Side-chain substitutions at the interface of a minibinder with pyridoxamine 5'-phosphate oxidase

The target is pyridoxamine 5'-phosphate oxidase, or possibly one domain of it: MSRSALQLPLRATEFLTRPDTGVLTTLRGDGTPHAAPVRFTLEATDGLVRVTTRAGARKARNVVAGGPAARVALCQADGFRWITLEGRARVTDDPGRLAEAVRRYTARYGTPPPTPPDLVVVEIAVDRVLSLNL

The starting design is a minibinder of 91 residues: MEEYLRKLLELLEKIVKSKEEKDEKSFEIPIRPGVVGRARAVKNGNEVRAVATVRAPGFVAAELQIKNVEDLEKAKDNAREFVEFVKGLLQ

A model of the two together, with the target as the first chain:
């Protein structure tokens, strides 16, 4: 997996530290979109977005069904200020990667995420960023 | 905006076709009074990334970053989409 730093301006970085949600868009097997608000974290040094969820959730199933080429988009907006992070996504239940996702979530939002027995992480290797008014 | 797009497409082509292991190219041009377009593209081995930014009085900044460019034609399509997006903002 080719992961490298995102070069975000300071104001974009500050926007993404706020404990806001973003809307994650994934594609169903028939190409139709699924969109839902999620809490997420961005590790800018590796260009990696993490979303914790259940393995059975639609967003997780959509990513798995899309295979290695699955692309997703995540947009955080506040009025006319917004940022969209796009990239290829994968799902993992690796204990170390789960622990990292939980740690980062807790740091951003002030509370740990729900941890059901089927907890997984959607990891997005960000390769395209579009923003406005940041 | 036509000149900005032309320079942006040229930048992407030059950086992708660079034979240097590490390379960087950039430009900045006035698009019209109060509107400035910038772009920077960086190559490091097989990794190529680019950032295009437009600043204008009507908005703080519009910015596109693409990295891990897999296909020059896809990068050019992204650039064209970005320019069309910005043109809509400047109307």
């Amino acid at each position: 997996m080719s992961r490298s730093a995102l070069q975000l301006p300071l104001r974009a970085t500050e926007f993404l530290t706020r404990p806001d949600t973003g809307v994650l868009t994934t594609l169903r097997g028939d190409g139709t979109p699924h969109a839902a608000p999620v809490r997420f974290t961005l590790e800018a040094t590796d260009g990696l977005v993490r979303v914790t969820t259940r393995a059975g959730a639609r967003k997780a199933r959509n990513v798995v069904a899309g295979g290695p080429a699955a692309r997703v988009a995540l947009c955080q907006a506040d009025g006319f200020r917004w940022i969209t992070l796009e990239g290829r996504a994968r799902v993992t239940d690796d204990p170390g990667r789960l622990a990292e996702a939980v740690r980062r979530y807790t740091a951003r939002y002030g509370t740990p995420p729900p941890t059901p027995p089927d907890l997984v992480v959607v990891e997005i290797a960000v390769d395209r960023v579009l923003s406005l008014n940041l | 905006m036509e000149e900005y797009l032309r320079k942006l497409l040229e930048l992407l082509e030059k950086i992708v076709k660079s034979k240097e292991e590490k390379d960087e190219k950039s430009f900045e041009i006035p698009i019209r009074p109060g509107v400035v377009g910038r772009a920077r593209a960086v190559k490091n081995g097989n990794e190529v990334r680019a950032v295009a930014t437009v600043r204008a009085p009507g908005f703080v900044a519009a910015e596109l970053q693409i990295k891990n460019v897999e296909d020059l034609e896809k990068a050019k399509d992204n650039a064209r989409e970005f320019v069309e997006f910005v043109k809509g903002l400047l109307q």

The site centres on the target strand from D127 to L132, together with N133, W82 and the N-terminal loop. The binder's fourth strand pairs with this strand through backbone hydrogen bonds, while its second helix covers target R128, L130 and L132. All structures and effects described here come from comparing computational predictions, and none is measured. Each mutant is made from, and judged against, the best design so far, called the reference. Residues belong to the binder unless assigned to the target.

The first mutant, K19P, alters a loop residue with no lasting target contact. It is predicted to be harmless but brings no gain. The proline makes no steady contact either, and the reference is kept.

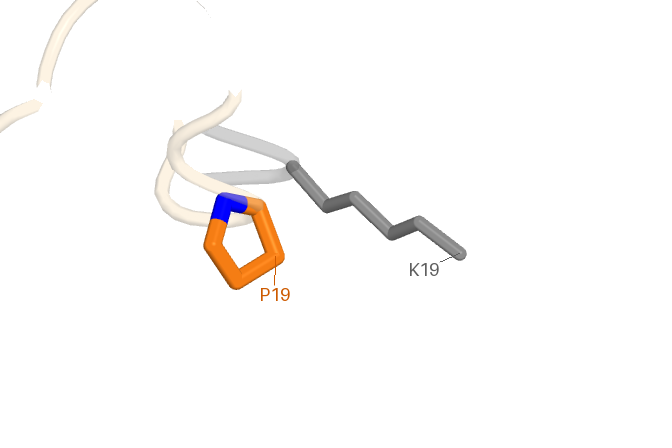
K19P, with the old side chain in gray and the new in orange; target residues, blue in other close-ups, are too distant to be drawn. In every panel, a dashed line is a polar contact in that particular model; the discussion ignores those that don't recur across predictions.

In E47G+A62V+F82Y, the original E47 grazes target S4, A62 grazes target S131 and L132, and F82 rests on target L130. The mutant is a far poorer predicted binder and cannot be placed reliably on the target, so no contacts are available to explain the loss.

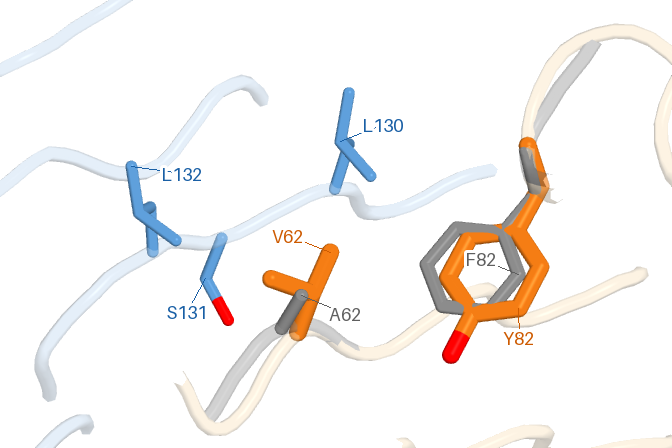
A62V and F82Y laid onto the reference pose, with target L130, S131 and L132.

A62V+E63L+F82L changes two of the same positions along with E63, whose backbone pairs with target S131. It is predicted to be very harmful, again without a dependable pose. Both mutants contain A62V and both remove F82, so neither change can be singled out.

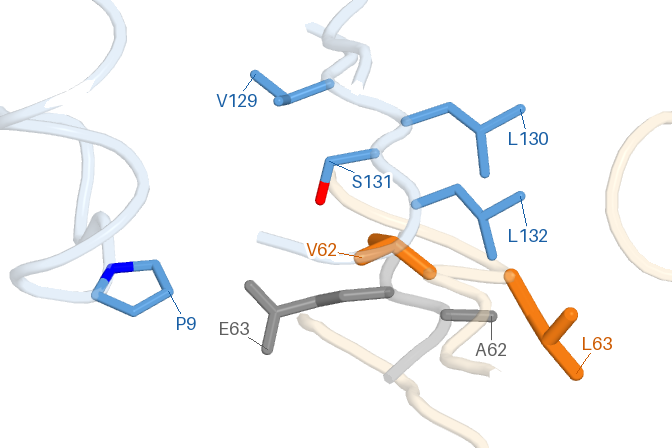
A62V and E63L laid onto the reference pose, with target P9 and V129 to L132.

K17N+E63Q+N68G combines another substitution of E63 with changes at K17, which has no steady contact, and N68, which brushes target D127. This is a better predicted binder and becomes the reference. Q63 keeps the backbone pairing and also lies against target P9, while R40 gains a hydrogen bond to target Q7. These additions may explain the gain, although no substitution is tested alone.

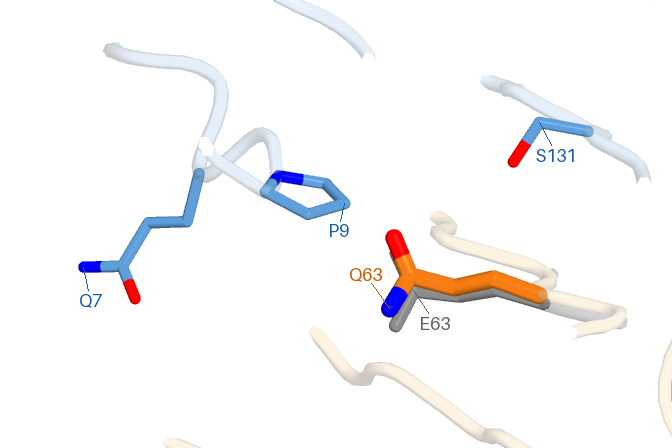
E63Q with target Q7, P9 and S131.

A62R replaces the small fourth-strand alanine that lightly touches target S131 and L132. The result is a far better predicted binder, and it is carried forward. R62 hydrogen-bonds to the backbone of target Q7, packs against target P9 and takes over the backbone pairing with target S131.

The pose shifts as well: V60 replaces A61 opposite target N133, and L64 now pairs with target V129. Q63 leaves target P9 and bonds to target R128, and R40 loses its bond to target Q7. In effect, the pairing slips by one residue. Because successive side chains point to opposite faces of a strand, such a slip changes their surroundings considerably. Arginine probably favors this register by reaching the target's N-terminal loop.

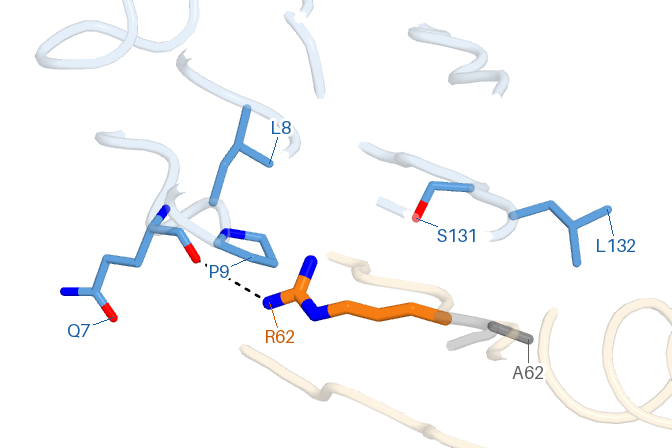
A62R with target Q7, L8, P9, S131 and L132.

E47F+R49N+L64F replaces two third-strand residues that hydrogen-bond to target S4 and the target A5 backbone, respectively, and a leucine lying on target V129. The set is predicted to be harmless, and the reference stands. F47 meets target S2, N49 skims target Q7, F64 covers target L6, Q7 and V129, and K67 gains a salt bridge to target D127. The new contacts may simply offset the lost hydrogen bonds.

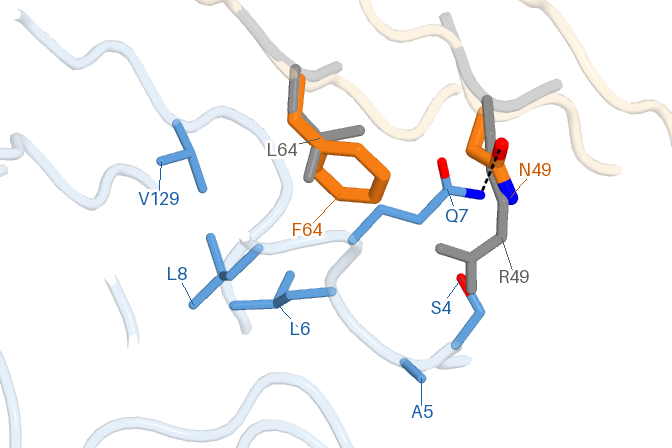
L64F and R49N with target S4 to L8 and V129.

I66H changes an isoleucine that rests on target S4 and pairs with the backbone of target D127. It is predicted to be harmful. Histidine keeps the pairing, hydrogen-bonds to target S4 and adds packing against target L6 and D127, but R62 loses its bond to target Q7. That loss may outweigh the local gains.

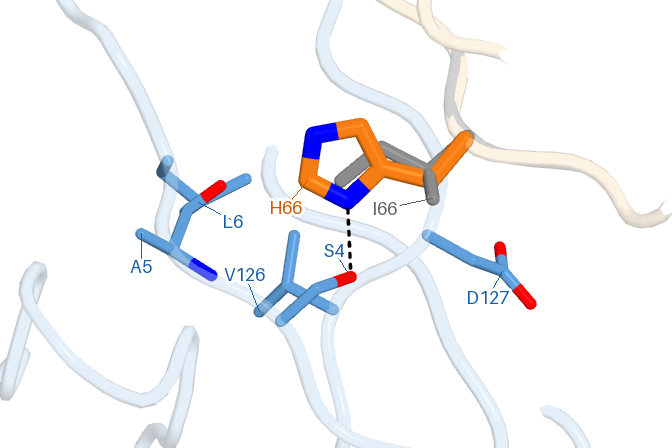
I66H with target S4, L6 and D127.

In Q63L+L64Y+Q65I, the outgoing Q63 bonds to target R128, L64 sits on target V129, and Q65 grazes target D127 and R128. The mutant is a poorer predicted binder. L63 and I65 pack against target L130 and R128, respectively, and Y64 bonds to the target Q7 backbone, while R62 moves its bond from there to the target L134 backbone. The diverted arginine and the loss of a polar partner for target R128 are both plausible causes.

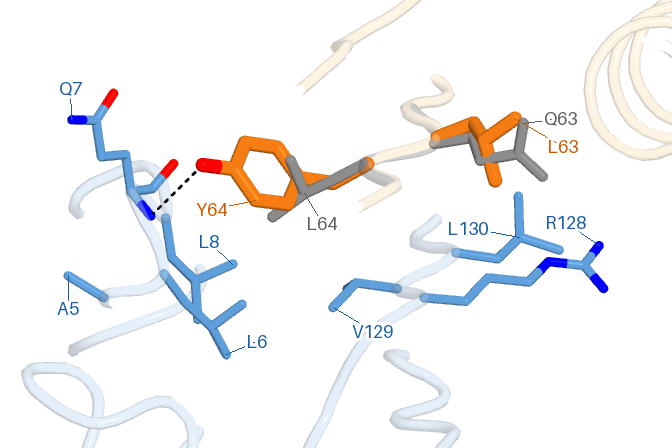
L64Y and Q63L with target L6, Q7 and R128 to L130.

R49H+Q63E+K67F alters the residues bonded to the target A5 backbone and to target R128, plus a lysine in slight contact with target D127. The combination is predicted to be helpful and becomes the reference. E63 forms a salt bridge with target R128, H49 only brushes target S4 and A5, F67 has no steady contact, and I66 gains packing against target D127. The salt bridge is a likely contributor, though it is not isolated. Position 63 thus regains its original glutamate, which in the shifted register faces a positive charge.

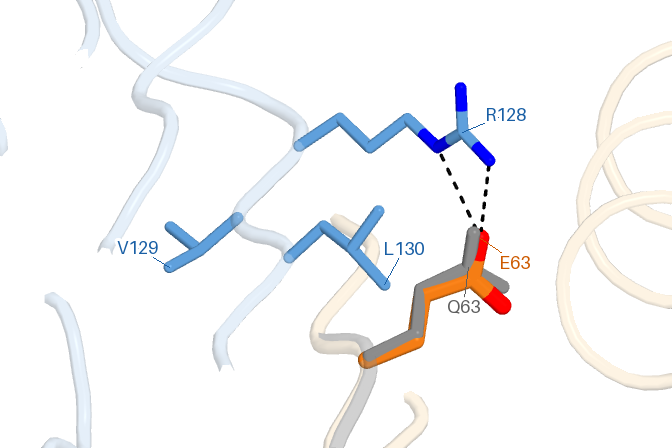
Q63E with target R128, V129 and L130.

Before A61E+L64E+E81D, A61 skims target S131 and L132, L64 packs against target L6 and V129, and E81 forms a salt bridge with target R128. This mutant is a much poorer predicted binder. E61 reaches target L132 and E64 bonds to the target Q7 backbone, but E64 no longer packs against target V129, D81 scarcely reaches target R128, and F85 leaves target L130. Aspartate may be too short for the salt bridge, and a charge probably suits the nonpolar surroundings of position 64 badly.

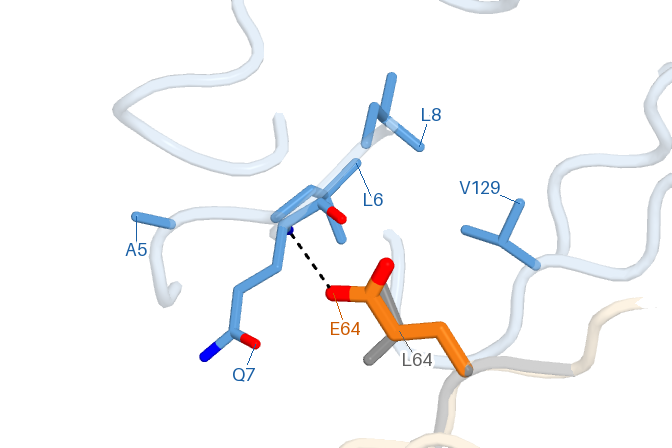
L64E with target A5 to L8 and V129.

V60F enlarges a residue whose backbone bonds to target N133. The substitution is predicted to be very harmful. The binder adopts a different pose, with F60 against target L8, P9 and V129 and paired with target S131. The ring apparently draws the strand out of its preferred register.

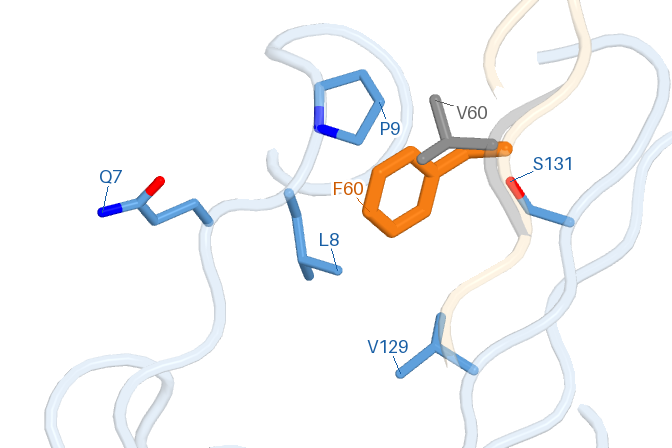
V60F with target L8, P9, V129 and S131, the old binder laid onto the new pose.

F59R exchanges the ring lying on target L132 for a charged side chain. The mutant is a far poorer predicted binder, with no reliable placement. This suggests that nonpolar cover of that leucine helps anchor the strand.

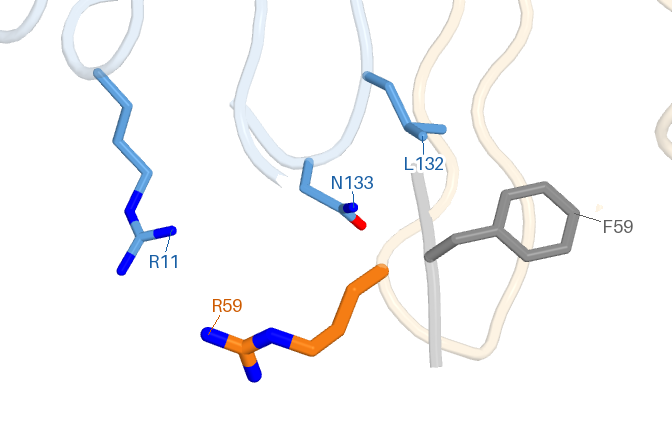
F59R with target R11, L132 and N133.

N17S revisits a first-helix position without steady target contact. It is predicted to be harmless, probably because serine also stays out of the interface, and it is not retained.

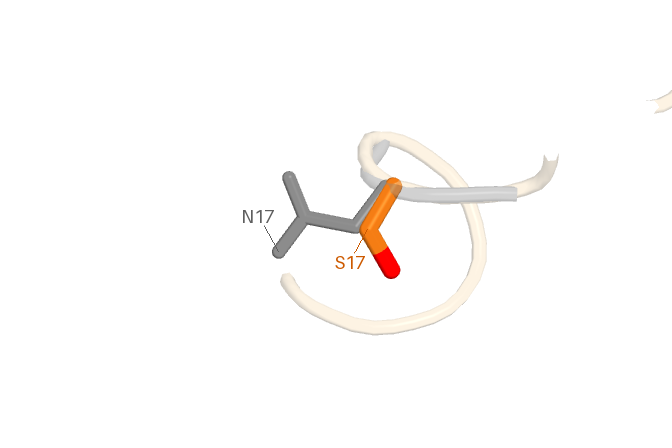
N17S, with no target residue near enough to draw.

H49Y+F59S+I66M replaces a histidine grazing target S4 and A5, the ring on target L132, and an isoleucine against target S4 and D127. Together they are predicted to be very harmful, and no trustworthy pose emerges. Removal of F59 would fit the F59R result, but the other substitutions may contribute.

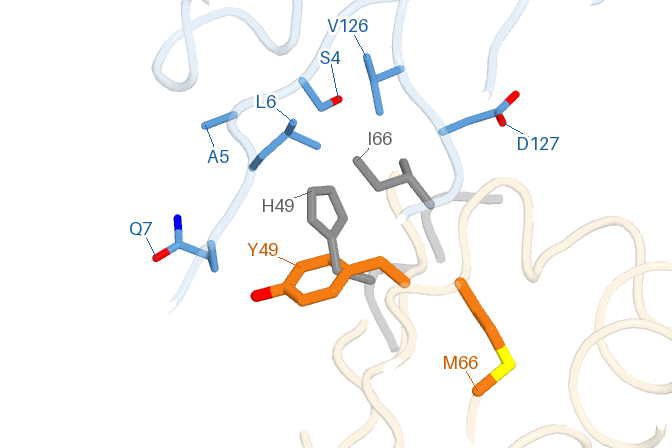
I66M and H49Y laid onto the reference pose, with target S4 to Q7, V126 and D127.

F27M changes a first-strand residue that makes no persistent target contact. Predicted binding is about the same, and the reference is kept. Methionine likewise finds no partner on the target.

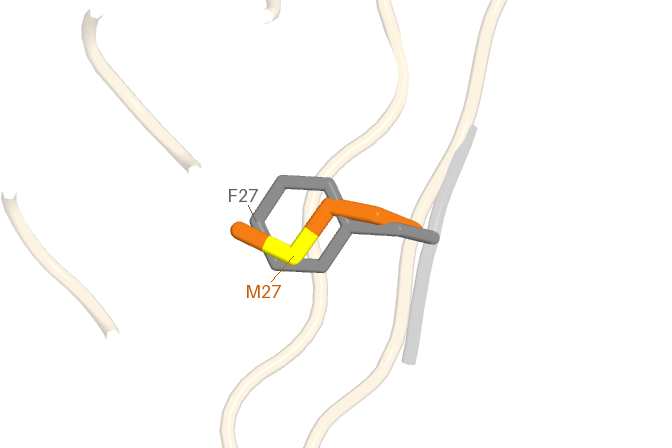
F27M, with no target residue within drawing range.

R62S+L64V+I66Y alters the side chains facing the target's N-terminal loop: R62 at target Q7 and P9, L64 at target L6, and I66 at target S4. It is a poorer predicted binder. Backbone pairing survives and Y66 finds target R3, but all three positions lose their former loop contacts, and H49 replaces E47 in bonding to target S4. Strand pairing alone seems unable to make up for the looser hold on the loop.

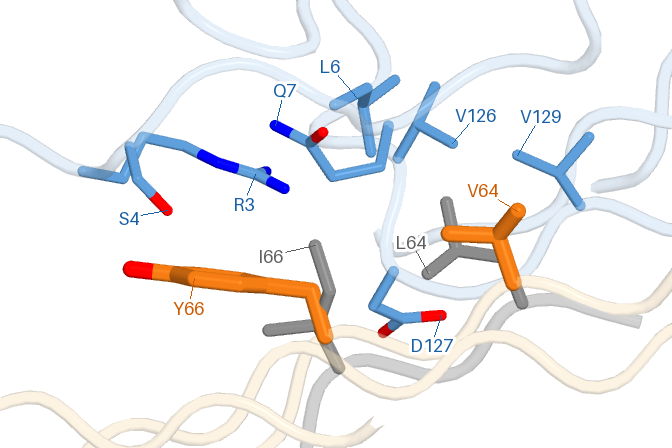
L64V and I66Y with target R3, S4, L6, D127 and V129.

The best design overall carries K17N+R49H+A62R+K67F+N68G and is a far better predicted binder than the start, with a confidently modelled interface: MEEYLRKLLELLEKIVNSKEEKDEKSFEIPIRPGVVGRARAVKNGNEVHAVATVRAPGFVARELQIFGVEDLEKAKDNAREFVEFVKGLLQ

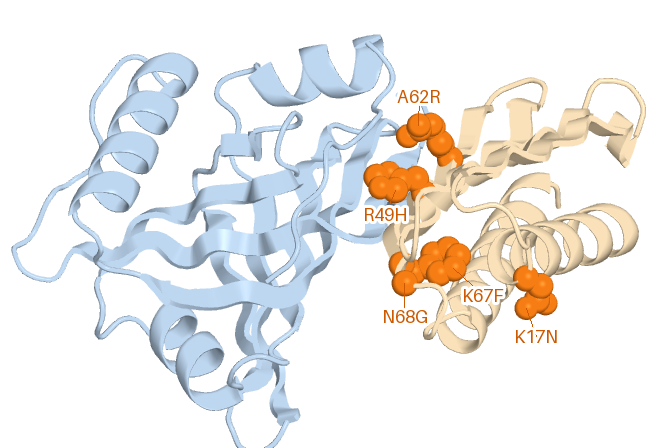
The final complex, with the target in pale blue, the binder in pale orange and side chains that differ from the start as orange spheres.

Against this target, the predictions favor a binder strand whose positions 60, 62, 64 and 66 pair with target N133, S131, V129 and D127. The clearest side-chain preferences, each supported by a single substitution, are arginine at 62 to reach target Q7 and P9, phenylalanine at 59 to cover target L132, valine over a bulky ring at 60, and isoleucine over histidine at 66. Combined substitutions point less firmly to leucine or phenylalanine at 64, against target L6 and V129, and to glutamates at 63 and 81 beside target R128. F82 and F85 supply nonpolar cover for target L130, with F85 also on target W82. The predictions disfavor polar replacements at 59 and changes that pull R62 from the target loop, and more tentatively a charge at 64 or a shorter acid at 81. Extra local contacts are not expected to help when they disturb this arrangement.